# Mutating an antibody against the exodeoxyribonuclease 7 small subunit

Our target was the exodeoxyribonuclease 7 small subunit from Eremococcus coleocola.

Target sequence: MTEIKNEPKDFEAALAELEQIVSQLEQGNLPLEEAIEAYKRGTQLSQFCKNKLTSAQETVAKLMTDQGSVPLDKE

Starting antibody Fv, numbered sequentially along each chain: VH: QVQLKQSGPGLVAPSQSLSITCTVSGFSITDYYFSWVRQPPGKGLEWLGVILPSGLTSYNSALKSRLTISKDNSKSQVFLKMNSLQSEDTARYYCASGEMYDGAMTYWGQGTSVTVSA VL: DVLMTQSPLSLPVSLGDQASISCRSSQSLVGLLGNNLLEWYLQKPGQSPKLLIYKASNRASGVPNRFSGSGSGTDFTLKISRVEAEDLGVYYCFQSRRYPHTFGGGTKLEIK

The predicted pose of the binder on its target:
């Protein structure tokens, strides 16, 4: 898992940048090297969003079982 | 508090290059996108290109071969370079910025008036 | 490229009138997240453009509520309920859905 370079401020910023990255790819006339860089960034943003969602799910599950420690299910 | 301050030459000979620097104060540019927009005298606004927080760029189709947008996060600066200027490139050039979340150009520089003399 | 067509090109009004400006795009401006990626800017004489509306209908900070944006897809409208002297200038619509991003041709709001 590669570290995200220039990490987004938050989930909403990541989604917005991802939308613009997809728009660049939809343009359909990017040189191959530029298309690869856009795809790499899009993948990084997608992973950032997935990690934020997973962390939020774990937090909610923990709060719902705070009367006793119950391990969260594995993903 | 937020300020986009532009610098660059005002008079350029034909076939020469234009370089404009947009210096930002009041926020870290790492999380912002920047656009360049120009306006010929008496005419409308024309989008030139954008640089995303990641550093990825996109340009106006007709001008792409002559444009380069770049930035230096550590100096809080964004750059426009345009080659092979002609008289029709005479215009006021603006940098503009916004947070990715809003998707809009909230902050604008004062503009740089560029004249390409014959 | 997405063509942005504004009408009218010039809109003479009396102060206190309602004004309505149309913007039509050659392609849908609905983004992947469901928002209309359409903005409105006002440029007063001698000034830089100023954001009025983003995502078709959201007023930017400090913009009076007499300004309202509406529309979706390819047809958008900016309305000013009661024109004031400070509203005079040129209005531009702008799309950020597809690259290259593009402006409309502008609508000049001026006194009769």
């Amino acid at each position: 898992m590669t570290e995200i370079k220039n990490e987004p401020k938050d989930f909403e910023a990541a989604l917005a940048e991802l939308e613009q990255i997809v728009s660049q790819l939809e343009q359909g006339n990017l040189p191959l090297e530029e298309a690869i860089e856009a795809y790499k960034r899009g993948t990084q943003l997608s992973q950032f969003c997935k990690n934020k969602l997973t962390s939020a799910q774990e937090t909610v599950a923990k709060l719902m079982t705070d009367q006793g420690s119950v391990p969260l299910d594995k993903e | 508090q937020v300020q986009l301050k532009q610098s660059g030459p005002g008079l350029v000979a034909p076939s020469q290059s234009l370089s404009i620097t947009c210096t930002v104060s009041g926020f870290s540019i790492t999380d912002y996108y920047f656009s360049w927009v120009r306006q010929p005298p008496g005419k409308g606004l024309e989008w030139l290109g954008v640089i995303l927080p990641s550093g990825l760029t996109s340009y106006n189709s007709a001008l792409k071969s002559r444009l380069t947008i770049s930035k230096d996060n550590s100096k809080s600066q964004v750059f426009l370079k345009m080659n092979s200027l002609q008289s029709e490139d005479t215009a006021r050039y603006y940098c503009a910025s916004g947070e990715m979340y809003d998707g809009a150009m909230t902050y604008w520089g004062q503009g740089t008036s560029v004249t390409v003399s014959a | 490229d997405v063509l942005m067509t504004q009408s009218p090109l010039s809109l003479p009004v009396s102060l206190g009138d309602q004004a309505s400006i149309s913007c039509r795009s050659s392609q849908s401006l609905v983004g992947l997240l469901g928002n209309n990626l359409l903005e409105w800017y006002l440029q007063k004489p001698g000034q830089s453009p100023k954001l009025l509306i983003y995502k078709a209908s959201n007023r930017a900070s400090g913009v009076p509520n007499r300004f309202s944006g509406s529309g979706s897809g390819t047809d958008f409208t900016l309305k000013i309920s009661r024109v004031e002297a400070e509203d005079l200038g040129v209005y531009y619509c702008f799309q950020s859905r597809r690259y290259p991003h593009t402006f409309g041709g502008g609508t000049k709001l001026e006194i009769k």

Every structure and binding effect here was computed rather than measured, so however plausible, each remains a prediction.

## Light-chain leucine 32 to tyrosine

We began in CDR-L1, where Leu32 rested against the target's Val22 and made a backbone hydrogen bond to Glu19. With tyrosine there, the predicted effect was positive, and this variant became the working design.

Tyr32 kept those contacts and also reached target Glu26, packing against it and forming a hydrogen bond. A longer side chain with a donor at its tip probably suited that acidic neighbor.

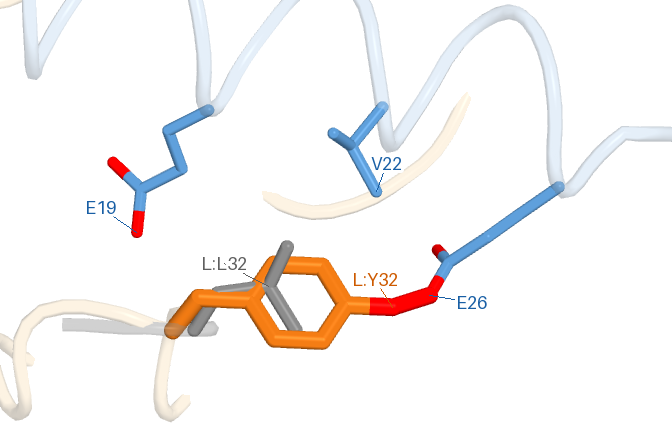
Light-chain leucine 32 to tyrosine, with the old side chain gray, the new one orange, and target Glu19, Val22 and Glu26 blue. Here and below, any dashes link polar atoms that lie close in one sampled model; the discussion ignores those that don't recur across predictions.

## Heavy-chain proline 53 to alanine, serine 54 to glutamate, glycine 55 to valine and serine 58 to glutamine

In CDR-H2, Pro53 lay against the target's Glu17, while Ser54 hydrogen-bonded to Glu17 and touched Arg41. Gly55 had no stable partner, and Ser58 met target Gln24. The calculation disfavored the combination.

The antibody settled into a different pose. Ala53 met target Tyr39, Val55 met Leu25 and Tyr39, and Gln58 bonded to the backbone of Gly28, while Glu54 found no lasting contact. Repulsion from target Glu17 may have displaced the new glutamate, but no mutation could be singled out.

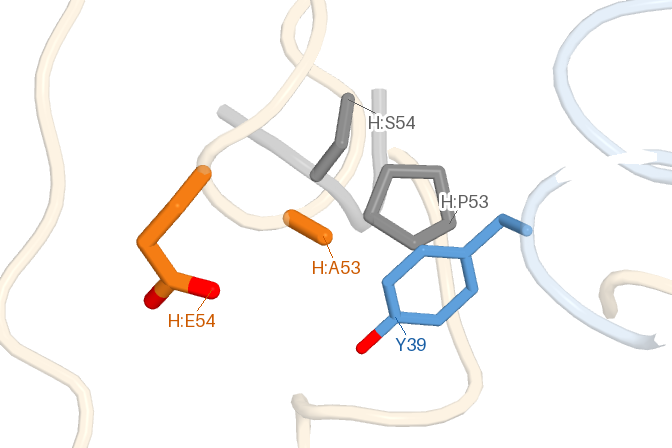
Heavy-chain serine 54 to glutamate and proline 53 to alanine, with target Tyr39 and the old binder overlaid on the new pose.

## Light-chain tyrosine 99 to phenylalanine

Tyr99, in CDR-L3, lay across the target's Gln20, Ser23 and Gln24 and hydrogen-bonded to Gln20. Without its hydroxyl, the antibody was predicted to bind worse.

The ring kept its packing but lost the hydrogen bond, a likely cost in this setting. Meanwhile, target Gln24 traded its contact with heavy-chain Ser58 for a backbone hydrogen bond with heavy-chain Thr57.

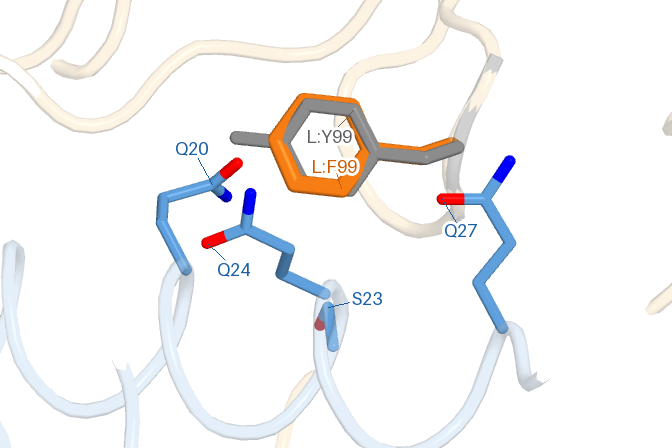
Light-chain tyrosine 99 to phenylalanine, beside target Gln20, Ser23, Gln24 and Gln27.

## Heavy-chain aspartate 31 to asparagine, glutamate 99 to lysine and methionine 100 to leucine; light-chain tyrosine 99 to phenylalanine

Asp31, in CDR-H1, only grazed the target's Glu7 and Lys9. In CDR-H3, Glu99 formed a salt bridge with target Lys9, and Met100 covered Ala13, Ala16 and Glu17. Light-chain Tyr99 bonded to target Gln20. With all four replaced, the modelled interaction became far weaker.

The salt bridge and the tyrosine's hydrogen bond disappeared, Leu100 sat against target Gln20 instead of the alanine patch, and Asn31 remained peripheral. Reversing a charge and swapping flexible methionine for branched leucine could both have contributed.

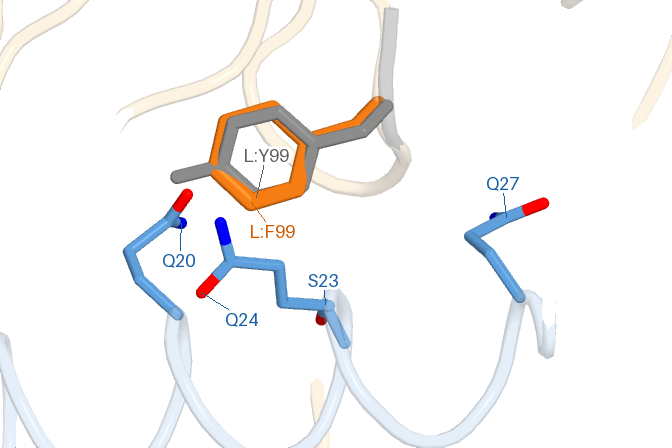
Light-chain tyrosine 99 to phenylalanine within this combination, with target Gln20, Ser23, Gln24 and Gln27.

## Heavy-chain tyrosine 33 to phenylalanine

Tyr33, in CDR-H1, had no persistent contact with the target. By the model, the phenylalanine variant was more likely to bind, and it became the working design. Phe33 had no persistent contact either, so the contacts did not explain the gain.

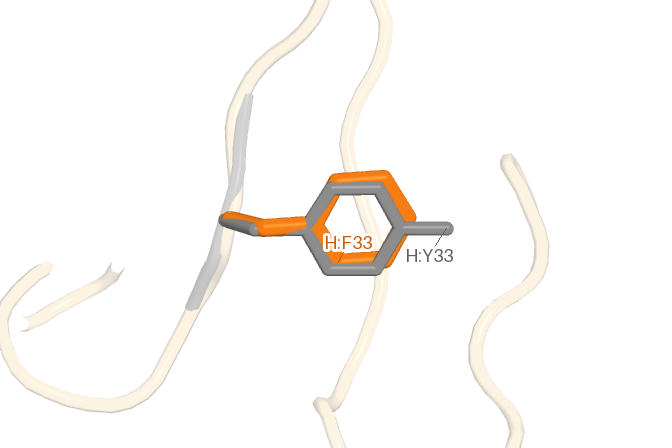
Heavy-chain tyrosine 33 to phenylalanine, with no target residue near enough to draw.

## Heavy-chain leucine 52 to phenylalanine

Leu52, in CDR-H2, leaned on the target's Gln20. An aromatic ring here left predicted binding about the same, and leucine stayed.

Phe52 still touched Gln20. Heavy-chain Thr57 gained a backbone bond to target Gln24, and light-chain Tyr99 reached Gln27, but heavy-chain Pro53 and Ser54 lost their hold on Glu17. These changes may have cancelled out.

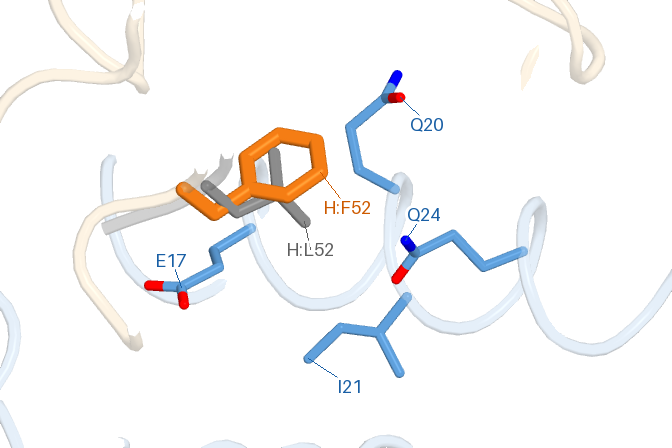
Heavy-chain leucine 52 to phenylalanine, among target Glu17, Gln20, Ile21 and Gln24.

## Light-chain leucine 33 to glycine

Leu33, in CDR-L1, nestled against the target's Leu15 and Glu19, with a backbone hydrogen bond to the latter. Removing its side chain had a negative predicted effect.

Gly33 merely brushed Glu19. The leucine probably both covered a nonpolar patch and steadied the loop for hydrogen bonding.

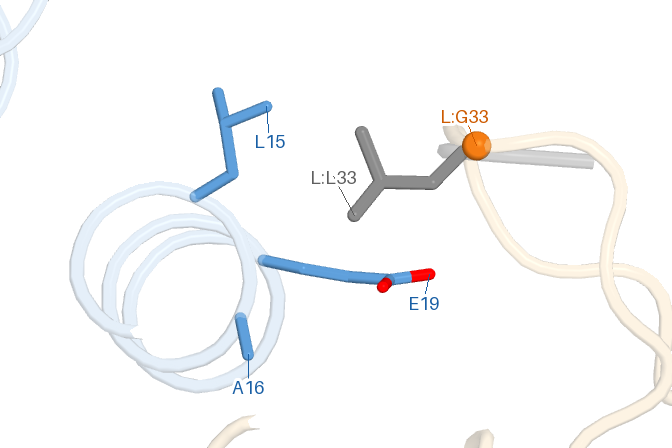
Light-chain leucine 33 to glycine, facing target Leu15, Ala16 and Glu19.

## Heavy-chain aspartate 31 to phenylalanine, leucine 52 to phenylalanine and serine 58 to leucine; light-chain proline 100 to glutamate

Of these residues, only Leu52 sat firmly on the target, at Gln20. Asp31 skimmed target Glu7 and Lys9, Ser58 now only skimmed Gln24 and Gln27, and Pro100 just reached Gln27. This variant was disfavored by the calculation.

Phe31 packed against target Pro8 and Lys9, Phe52 against Glu17 and Gln20, and Leu58 against Gln24, while Glu100 had no stable partner. However, heavy-chain Pro53 lost target Glu17, and heavy-chain Leu56 lost Glu37 and Ala38. The added bulk may have unseated CDR-H2.

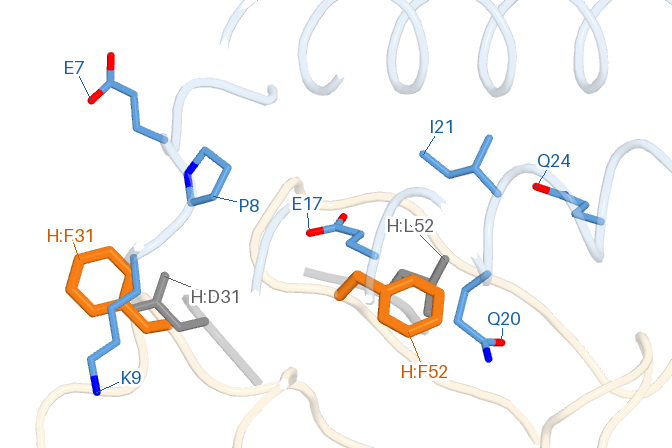
Heavy-chain leucine 52 to phenylalanine and aspartate 31 to phenylalanine, with target residues including Pro8, Lys9, Glu17 and Gln20.

## Light-chain tyrosine 99 to phenylalanine, alongside heavy-chain Phe33

This mutation returned on a working design that now carried heavy-chain Phe33. Tyr99 still bonded to the target's Gln20 and covered Gln20, Ser23 and Gln24. Once again, the modelled interaction weakened.

The packing survived, and heavy-chain Thr57 gained its backbone bond to target Gln24. Apparently that did not make up for the missing hydroxyl.

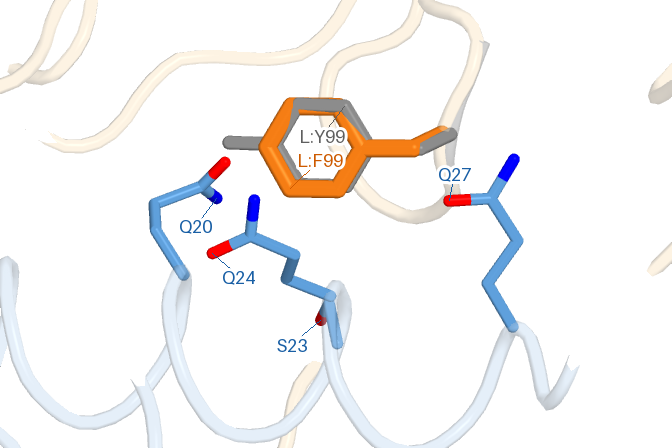
Light-chain tyrosine 99 to phenylalanine, against target Gln20, Ser23, Gln24 and Gln27.

## Heavy-chain serine 58 to aspartate

Ser58 made only glancing contact with the target's Gln24 and Gln27. With aspartate there, the antibody was predicted to bind far worse. The model could not place it reliably on the target, leaving no contacts from which to infer a cause.

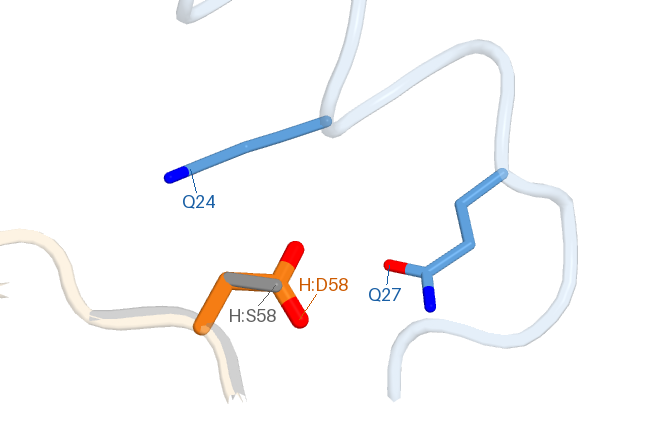
Heavy-chain serine 58 to aspartate, overlaid on the earlier pose near target Gln24 and Gln27.

## Heavy-chain threonine 30 to serine

Thr30, in CDR-H1, made a backbone hydrogen bond to the target's Asn6. The predicted effect of serine was neutral, so threonine stayed. Ser30 only grazed Asn6, suggesting that this bond to a target loop contributed little.

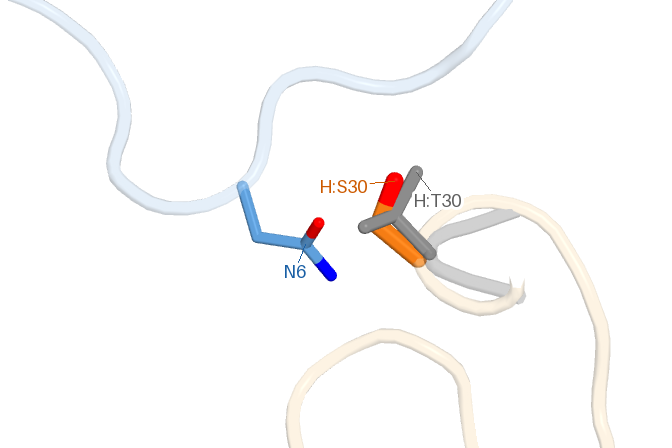
Heavy-chain threonine 30 to serine, next to target Asn6.

## Heavy-chain aspartate 31 to histidine, serine 58 to aspartate and aspartate 102 to glutamine; light-chain tyrosine 99 to phenylalanine

Asp31 lightly touched the target's Glu7 and Lys9, as Ser58 did Gln24 and Gln27. Asp102, in CDR-H3, had no lasting contact, and Tyr99 held its hydrogen bond to target Gln20. The calculation favored this variant, and all four mutations entered the working design.

His31 packed against target Lys9. Asp58 both touched and hydrogen-bonded to target Gln24, which also gained the backbone bond with heavy-chain Thr57. Phe99 kept the ring's packing, Gln102 remained without a partner, and heavy-chain Leu52 lost target Gln20.

Notice that Asp58 and Phe99 had each been disfavored alone. Better bonding around Gln24 may have offset the lost hydroxyl, and removing two other aspartates may have made a new one tolerable near this acidic target. The credit belonged to the combination.

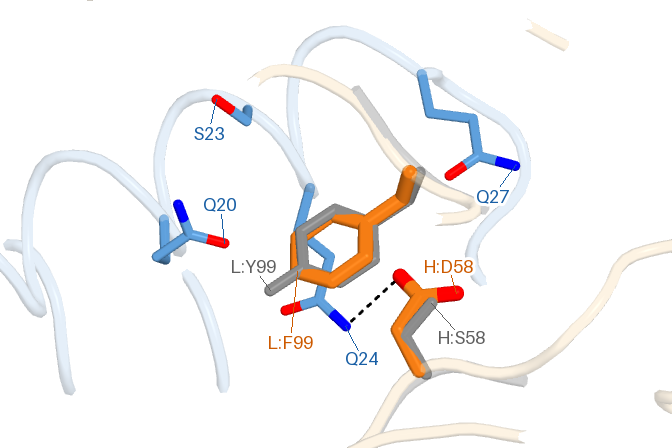
Light-chain tyrosine 99 to phenylalanine and heavy-chain serine 58 to aspartate, with target Gln20, Ser23, Gln24 and Gln27.

## Heavy-chain aspartate 58 to arginine

The new Asp58 sat against the target's Gln24 and hydrogen-bonded to it. Arginine made the antibody far less likely to bind, by the model.

Arg58 kept both interactions and even reached target Leu30. But heavy-chain Thr57 lost its bond to Gln24, and light-chain Tyr32 lost its packing against target Glu26. The long, positive side chain may have disturbed the wider fit.

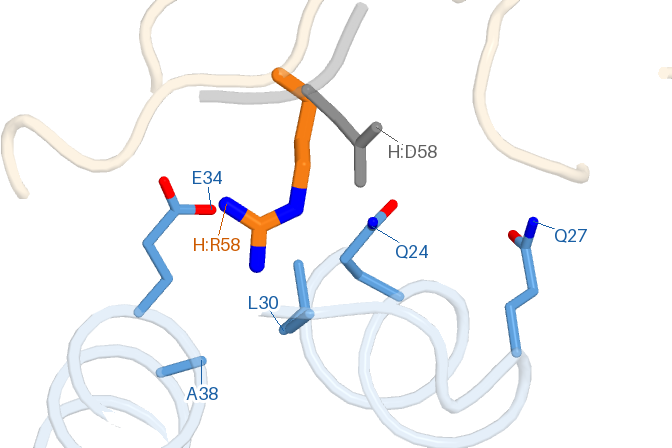
Heavy-chain aspartate 58 to arginine, with target Gln24, Gln27, Leu30, Glu34 and Ala38.

## Heavy-chain glycine 55 to asparagine; light-chain tyrosine 32 to aspartate, leucine 33 to threonine and serine 96 to aspartate

Gly55 had no stable partner. Tyr32 engaged the target's Glu19, Val22 and Glu26, Leu33 covered Leu15 and Glu19, and Ser96 made a backbone bond to Gln20. The predicted effect was strongly negative.

No reliable pose emerged. Stripping away packing while adding negative charge near target glutamates was a plausible cause, though the mutations were not tested separately.

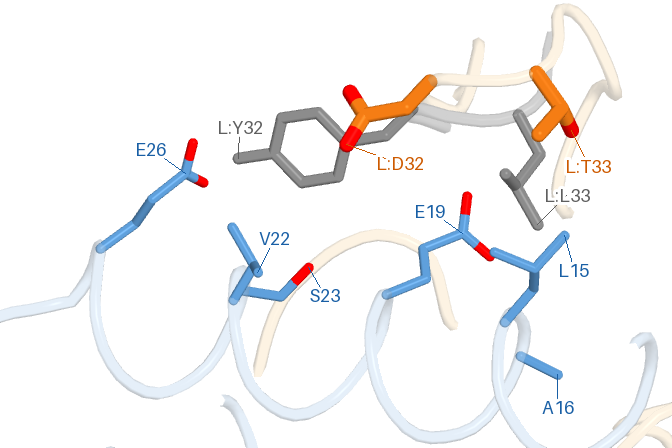
Light-chain tyrosine 32 to aspartate and leucine 33 to threonine, overlaid on the earlier pose near target Leu15, Glu19, Val22 and Glu26.

## Heavy-chain serine 54 to methionine

Ser54 made backbone hydrogen bonds to the target's Asn6 and Glu17, bonded to Glu17 through its hydroxyl, and touched Arg41. With methionine, the modelled interaction got much weaker.

The pose shifted, and Met54 only brushed those residues. Packing was also lost between heavy-chain Leu56 and target Glu37, and from light-chain Tyr32 and Phe99 to target Glu26 and Gln20. This site seemed to need a small hydrogen-bond donor, which neither methionine nor the earlier glutamate supplied.

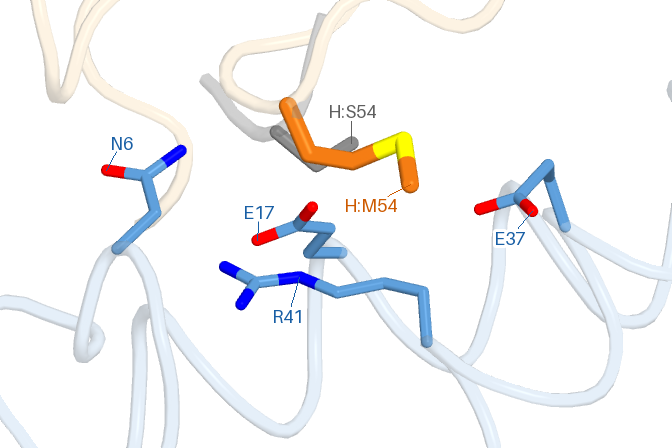
Heavy-chain serine 54 to methionine, among target Asn6, Glu17, Glu37 and Arg41.

## Light-chain tyrosine 32 to arginine

Tyr32 stretched along the target's Glu19, Val22 and Glu26, hydrogen-bonding at either end. The arginine variant was predicted to bind about equally well, and tyrosine stayed.

Arg32 kept the backbone bond to Glu19 and the contact with Val22, and formed a salt bridge with Glu26. That charge pairing probably compensated for the reduced packing.

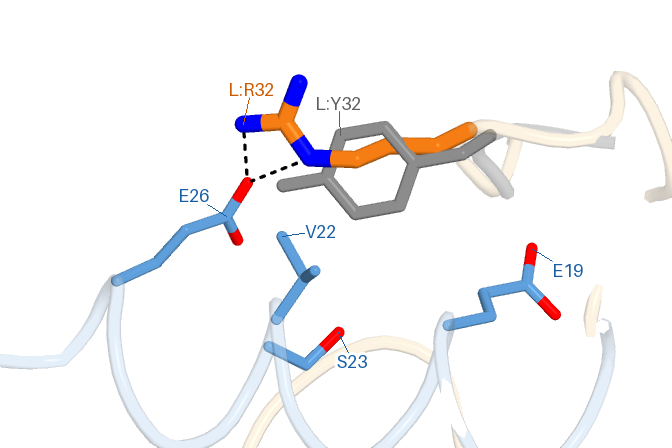
Light-chain tyrosine 32 to arginine, alongside target Glu19, Val22, Ser23 and Glu26.

## Heavy-chain proline 53 to glycine

Pro53 rested against the target's Glu17, just ahead of heavy-chain Ser54. The calculation strongly disfavored glycine here.

The model found no dependable placement for the antibody. Proline restricts a backbone whereas glycine frees it, so the mutation may have loosened the turn that presented Ser54.

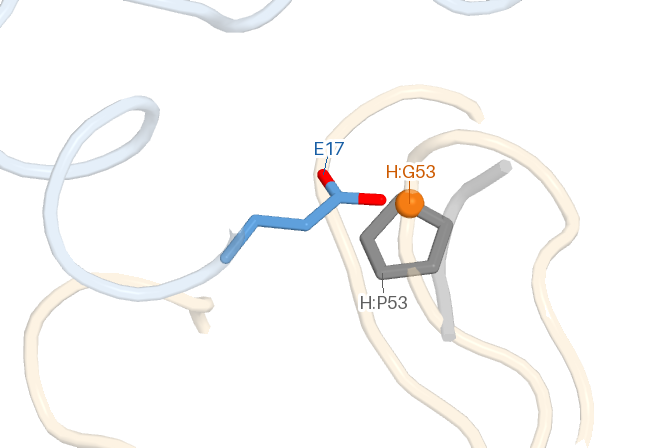
Heavy-chain proline 53 to glycine, overlaid on the earlier pose beside target Glu17.

## The mutations carried forward

The best design carried light-chain Tyr32 and Phe99 with heavy-chain His31, Phe33, Asp58 and Gln102. It was predicted to bind far better than the starting antibody, with a confidently modelled interface.

Its sequence was: VH: QVQLKQSGPGLVAPSQSLSITCTVSGFSITHYFFSWVRQPPGKGLEWLGVILPSGLTDYNSALKSRLTISKDNSKSQVFLKMNSLQSEDTARYYCASGEMYQGAMTYWGQGTSVTVSA VL: DVLMTQSPLSLPVSLGDQASISCRSSQSLVGYLGNNLLEWYLQKPGQSPKLLIYKASNRASGVPNRFSGSGSGTDFTLKISRVEAEDLGVYYCFQSRRFPHTFGGGTKLEIK

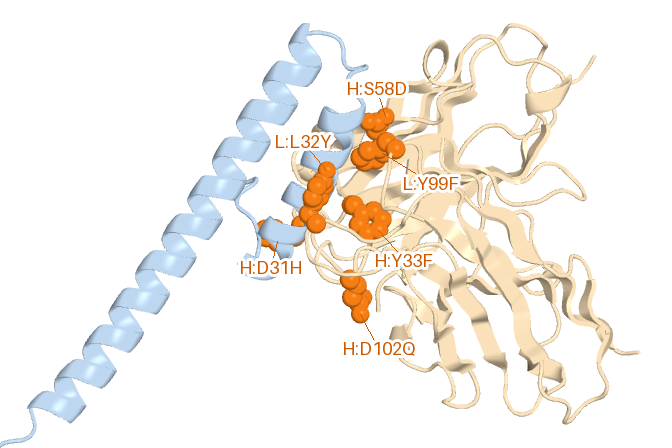
The whole final complex, with the target pale blue, the antibody pale orange and the mutated side chains as orange spheres.

So what did the predictions favor against this target? In the light chain, they favored a long donor at position 32, tyrosine or arginine, reaching target Glu26, and a hydrophobic Leu33 over Leu15. An aromatic ring at light-chain 99 covered target Gln20, Ser23 and Gln24, supported by hydrogen bonds from light-chain Ser96, Arg97 and His101.

In the heavy chain, they favored rigid Pro53 and small, polar Ser54 at target Glu17. Hydrophobic Leu56 lay over target Ile21, Glu37, Ala38 and Arg41, and Met100 over Ala13 and Ala16, although neither was mutated alone.

They disfavored glycine at heavy-chain 53 or light-chain 33, bulk at heavy-chain 54, arginine at heavy-chain 58, and combinations that put acids beside the target's glutamates. Heavy-chain Asp58 and light-chain Phe99 were favored only in the combination with heavy-chain His31 and Gln102, so the predictions supported carrying those four together.